The target was a DUF1573 domain-containing protein from a Candidatus Rokubacteria bacterium, possibly one domain of a longer chain.

Target sequence: MSVMLIGLAMLAPASARGLAQTALARAEAQQAPGVRVEVRELKRTSGDTLTLRAVVVNDSDQKFKVAEGTSLSVPRIYLLDTANRRKYTVVRDEKAKCICSPSPMVKAKSRAEIWAKFGAPPEGVQKLTVVIPQFAPLENVPIRQ

Starting antibody Fv: VH: QVQLVQSGAEVKKPGSSVKVSCKASGGSIRIYPLSWVRQAPGQGLEWMGWIFSADDYTNYAQKFQGRVIITADESSNTAYMELNSLKSEDTAVYYCAKTEPERVGTGYQGSENRLDIWGQGTMVTVSS VL: DIVLTQTPLSLPVSLGDQASISCRSSQSLLDPNVLSELHWYLQKPGQSPKLLIYKISNRASGVPDRFSGSGSGTDFTLKISRVEAEDLGVYFCSQTTLDGRLTFGAGTKLELK

The site centered on target R85 to A96, a strand and loop rich in basic residues, flanked by P75, R76, L80 and G119. Binder residues are marked VH or VL, numbered sequentially along each chain; unmarked residues are the target's. All structures and binding effects were computed, not measured. Each mutation was made on the best design so far, called the parent.

## Trial 1: VH G110Y

There was reason to expect that VH G110Y, in CDR-H3, made binding stronger. The glycine had hydrogen-bonded to target T89 through its backbone. Tyrosine kept that bond and laid its side chain against T89, probably burying surface that glycine left open. The mutation was carried forward.

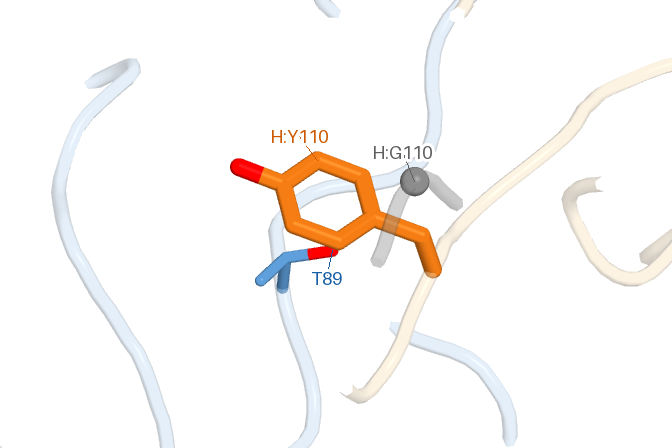
VH G110Y beside target T89, with the old side chain gray, the new one orange and target residues blue. Dashes in these pictures mark polar contacts in a single prediction; the description keeps to bonds found in a majority of the models.

## Trial 2: VH I31R

The modeled complex suggested that VH I31R, in CDR-H1, did not appreciably change binding. Isoleucine had rested against target K95 and A96. Arginine kept the A96 contact and hydrogen-bonded to the E94 backbone, while VH D55 and VH E112 gained salt bridges to R76. These additions brought no evident benefit, and the parent stayed.

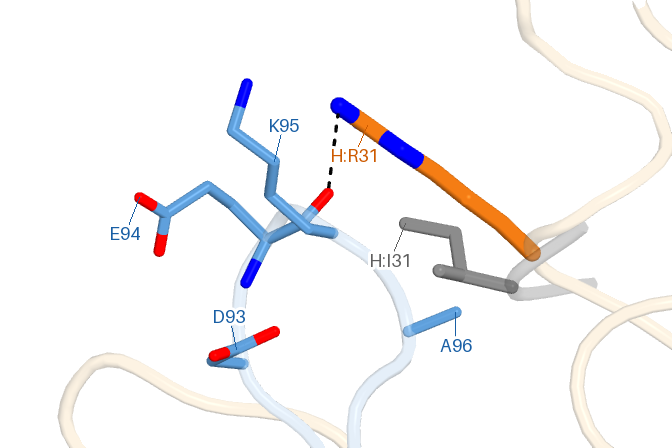
VH I31R near target D93, E94, K95 and A96.

## Trial 3: VL S36D

The VL S36D variant's affinity probably stayed level with the parent's. This CDR-L1 serine had a backbone hydrogen bond to target R85. Aspartate bonded backbone to backbone and leaned against the arginine, but formed no salt bridge. VL L29 replaced VL L30 against R85. The mutation was set aside.

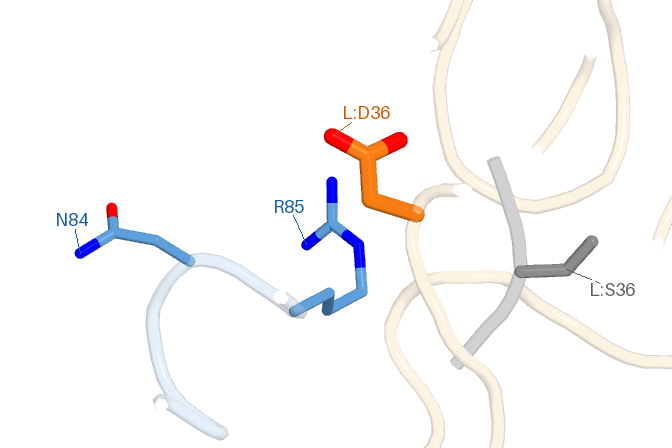
VL S36D near target N84 and R85.

## Trial 4: VH Q109Y

VH Q109Y, in CDR-H3, presumably made the binder inferior to the parent. Glutamine had only grazed target Y88, T89, V90 and G119. Tyrosine pressed against Y88 and T89 and hydrogen-bonded to the K87 backbone, and VH D55 gained a salt bridge to R76. However, VH V104 left G119 and VH Y110 lost its bond to T89, suggesting that the ring disturbed the loop's fit. It was dropped.

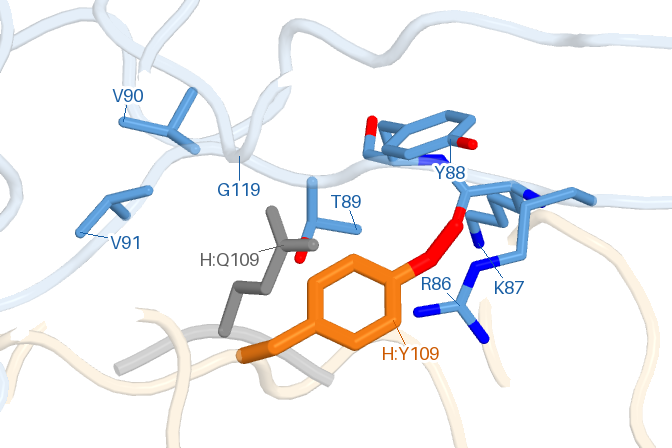
VH Q109Y beside target R86 through V91 and G119.

## Trial 5: VH D55Y

With the parent as baseline, VH D55Y sharply lowered predicted affinity. This CDR-H2 aspartate had formed a salt bridge with target R92. The variant could not be placed reliably on the target, so its contacts were unknown. Lost charge or added bulk could have been responsible. It was rejected.

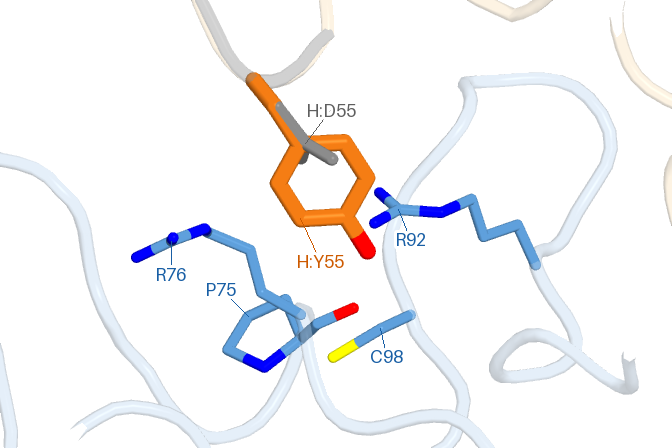
VH D55Y, laid onto the parent's pose, near target P75, R76, R92 and C98.

## Trial 6: VH D55N

Modeled binding under VH D55N was severely impaired. Again no dependable binding geometry emerged. Asparagine is nearly the size of aspartate but neutral, which pointed to the lost charge pairing with target R92 as the likelier cause. The aspartate stayed.

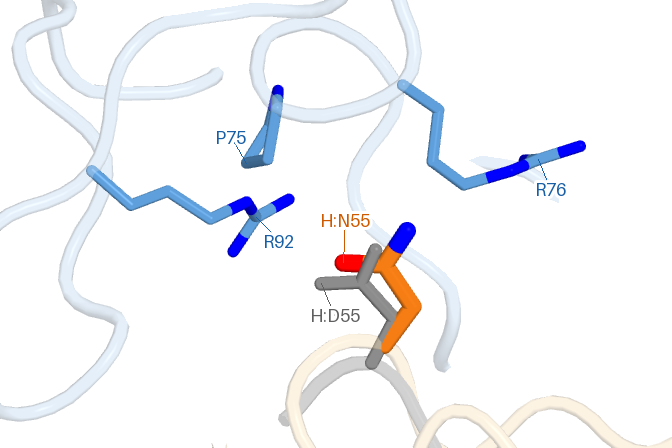
VH D55N, laid onto the parent's pose, near target P75, R76 and R92.

## Trial 7: VL S36E

There was reason to expect that VL S36E made binding neither stronger nor weaker. Like aspartate, glutamate retained a backbone bond and lay against target R85 without a salt bridge, despite its longer reach. VL L30 gained a backbone bond to R85, while VH Y110 lost its own to T89. The parent was kept.

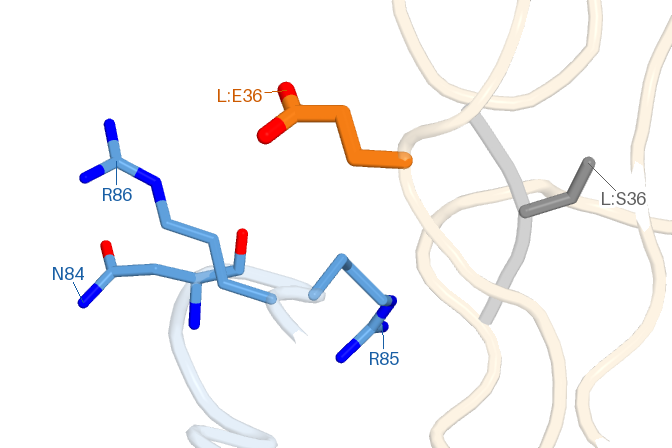
VL S36E near target N84, R85 and R86.

## Trial 8: VH D55F

The modeled complex suggested that VH D55F greatly loosened binding. Phenylalanine could not replace the salt bridge to target R92, and the variant's placement was uncertain. All three substitutions here had removed the negative charge, the simplest explanation for their shared result. It was discarded.

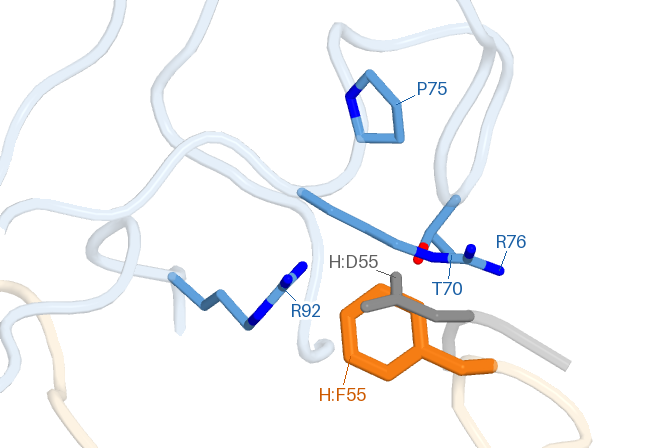
VH D55F near target T70, P75, R76 and R92.

## Trial 9: VH G107L

The VH G107L variant's affinity probably rose above the parent's. This CDR-H3 glycine had only brushed target V91 and R92. Leucine settled against both and reached I99, plausibly covering a hydrophobic patch formed by valine, isoleucine and the arginine's aliphatic stem. VL V34 also gained a backbone bond to R85. This became the parent.

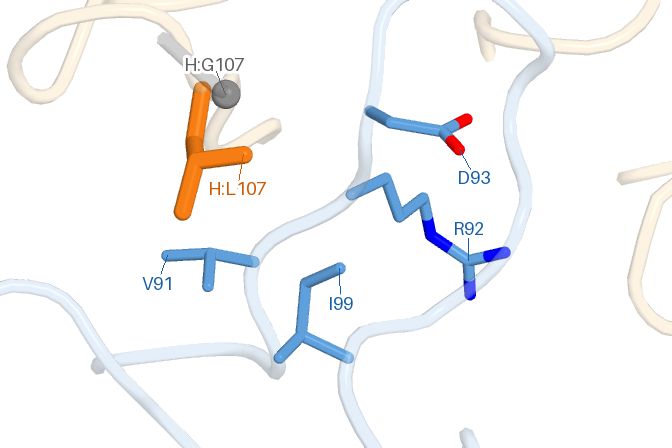
VH G107L beside target V91, R92, D93 and I99.

## Trial 10: VL L29A

VL L29A, in CDR-L1, presumably left the binder on par with the parent. Leucine's backbone bond to target R85 gave way to simple contact from alanine, while VL S36 gained a hydrogen bond to the R85 backbone. The larger side chain seemed dispensable, but the change was not adopted.

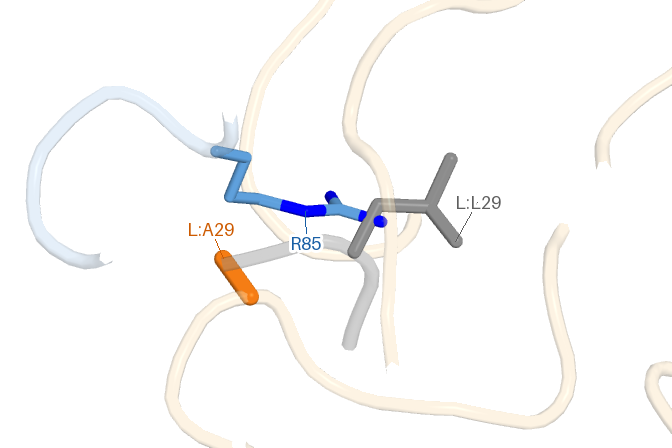
VL L29A near target R85, with the parent laid onto the variant's pose.

## Trial 11: VH Q109D

Against the parent, VH Q109D greatly lowered predicted affinity. Glutamine, in this parent, hydrogen-bonded to the backbone of target G119; the shorter aspartate bonded to T89 instead. VH S111 gained contact with T89 and VL L35 with L80, but VH D55 left P75, and the backbone bonds from VH Y110 to T89 and VL V34 to R85 disappeared. As with tyrosine, replacing glutamine seemed to unsettle its neighbors. It was dropped.

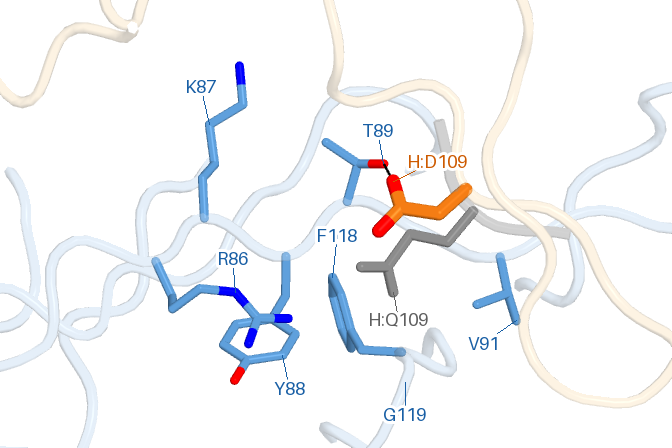
VH Q109D among target R86 through T89, V91, F118 and G119.

## Trial 12: VL L30V

Predicted binding under VL L30V, in CDR-L1, was preserved. Leucine's backbone had bonded to target R85, whereas valine made no lasting target contact. VL L29 and VL V34 also lost their bonds to R85, and VH D56 gained one to T70. Individual bonds to R85 apparently mattered little. The parent stayed.

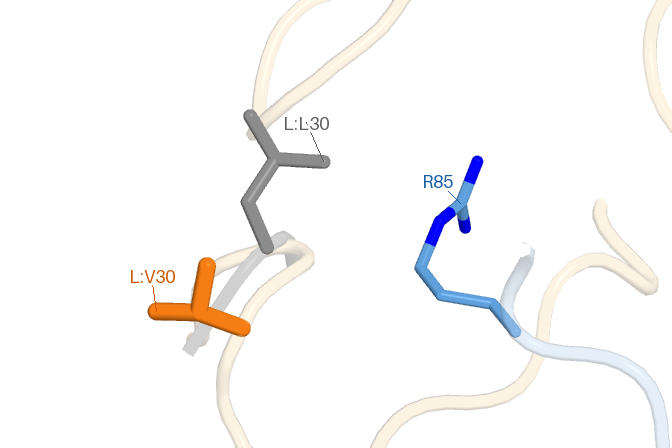
VL L30V near target R85.

## Trial 13: VL G100D

There was reason to expect that VL G100D, in CDR-L3, strengthened binding. Glycine had made no consistent target contact, but aspartate formed a salt bridge with target K87. VH S111 also met R86, while VL V34 lost its bond to R85. Unlike the acids at VL 36, this one paired with a positive charge, which likely explained the gain. It was carried forward.

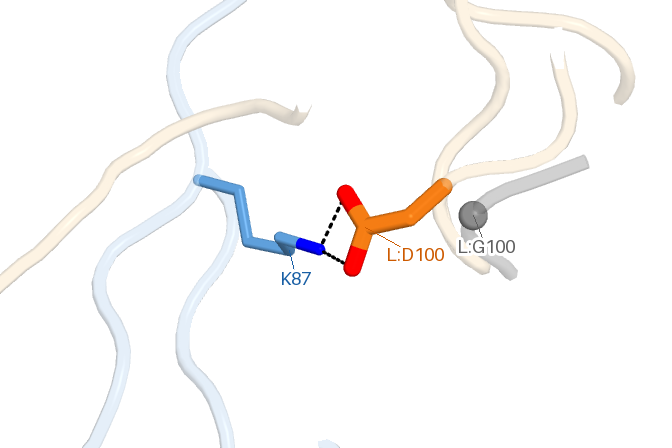
VL G100D beside target K87.

## Trial 14: VL L98I

The modeled complex suggested that VL L98I, in CDR-L3, left binding essentially unchanged. Isoleucine kept leucine's contact with target L80 and backbone bond to K87, and also touched Y78. VL L29 and VL S36 lost backbone bonds to R85. Either aliphatic shape seemed to suit this patch, and leucine stayed.

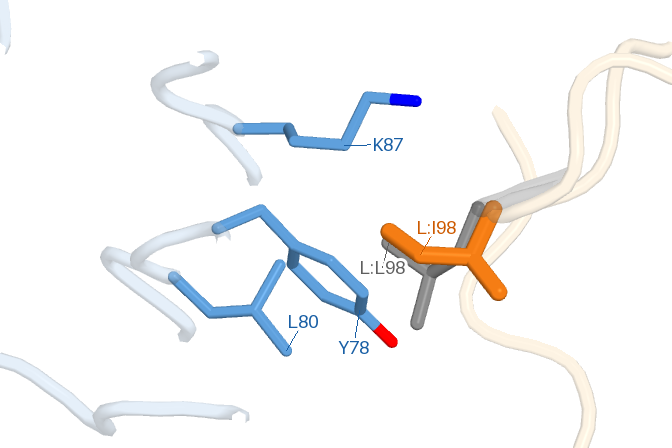
VL L98I beside target Y78, L80 and K87.

## Trial 15: VL L30F

The VL L30F variant's affinity probably matched the parent's. Phenylalanine lay against target R85, as leucine had. An aromatic ring can interact favorably with arginine, but no advantage appeared here, and it was not kept.

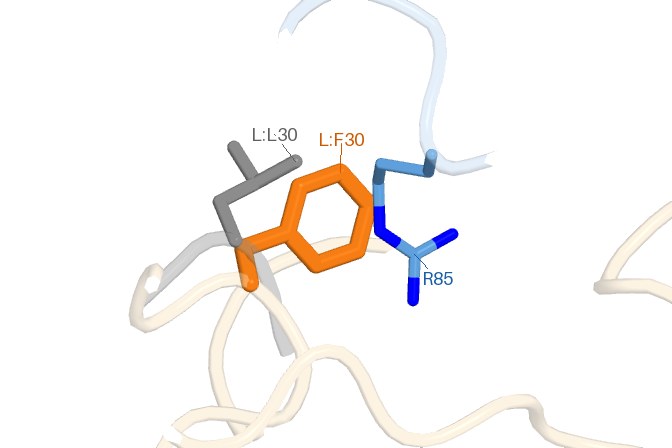
VL L30F beside target R85.

## Trial 16: VL L35Y

VL L35Y, in CDR-L1, presumably bound about as well as the parent. Leucine had only skimmed target L80, T82 and R85. Tyrosine sat more closely against L80 and R85 and hydrogen-bonded to the D81 and R86 backbones. The contacts did not explain the absence of a gain. The parent stayed.

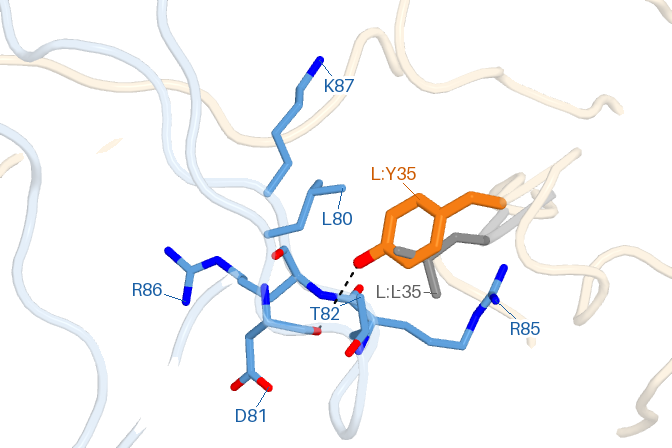
VL L35Y among target L80, D81, T82, R85, R86 and K87.

## Trial 17: VH Y110G

Relative to the parent, the reversion VH Y110G lowered predicted affinity. Glycine kept the backbone bond to target T89 but lost the side-chain contact, and VH S111 left R86. This supported a contribution from the tyrosine side chain itself, which was retained.

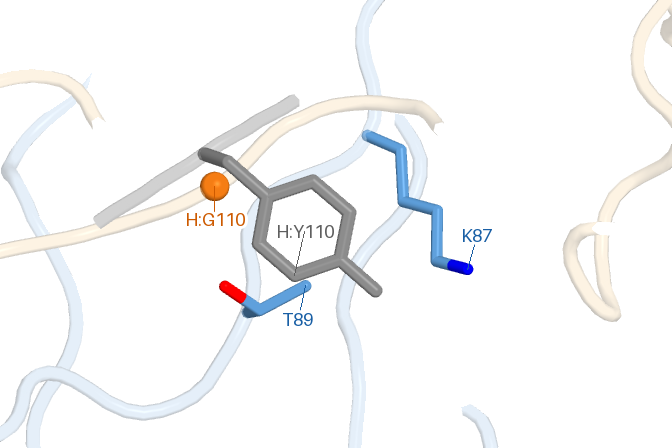
VH Y110G near target K87 and T89.

## Final design

The best design combined VH G107L + VH G110Y + VL G100D. Its predicted binding was far stronger than the starting antibody's, with a confidently modeled interface.

Final sequence: VH: QVQLVQSGAEVKKPGSSVKVSCKASGGSIRIYPLSWVRQAPGQGLEWMGWIFSADDYTNYAQKFQGRVIITADESSNTAYMELNSLKSEDTAVYYCAKTEPERVGTLYQYSENRLDIWGQGTMVTVSS VL: DIVLTQTPLSLPVSLGDQASISCRSSQSLLDPNVLSELHWYLQKPGQSPKLLIYKISNRASGVPDRFSGSGSGTDFTLKISRVEAEDLGVYFCSQTTLDDRLTFGAGTKLELK

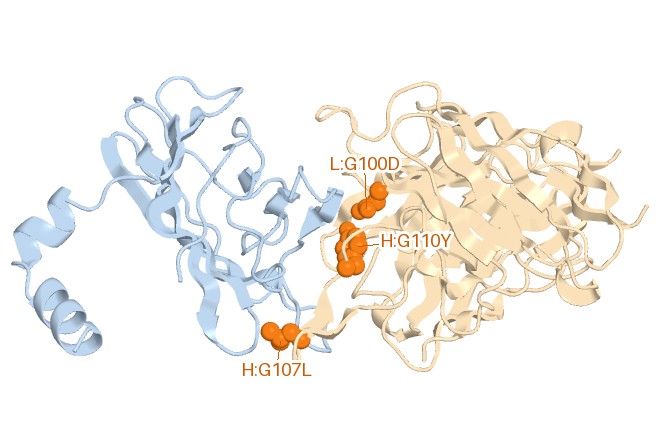
The final complex, with the target pale blue, the binder pale orange and side chains changed from the start as orange spheres.

## What the target favored

The predictions favored aspartates that paired with the target's basic residues: VH D55 with R92 and VL D100 with K87. In CDR-H3 they favored a hydrophobic side chain at VH 107 against V91, R92 and I99, and tyrosine at VH 110 against T89. Every gain came from giving a glycine position a side chain that met the target. The backbone bond from VH Y108 to R92 and the salt bridge from VH E102 to R86 appeared in both starting and final designs, but were not tested.

The changes to avoid were removing the charge at VH 55 and replacing the glutamine at VH 109 with tyrosine or aspartate. VH 31, VL 98 and the CDR-L1 positions around R85 tolerated the substitutions tried without benefiting, so extra contacts or an acid merely near an arginine did not ensure stronger predicted binding.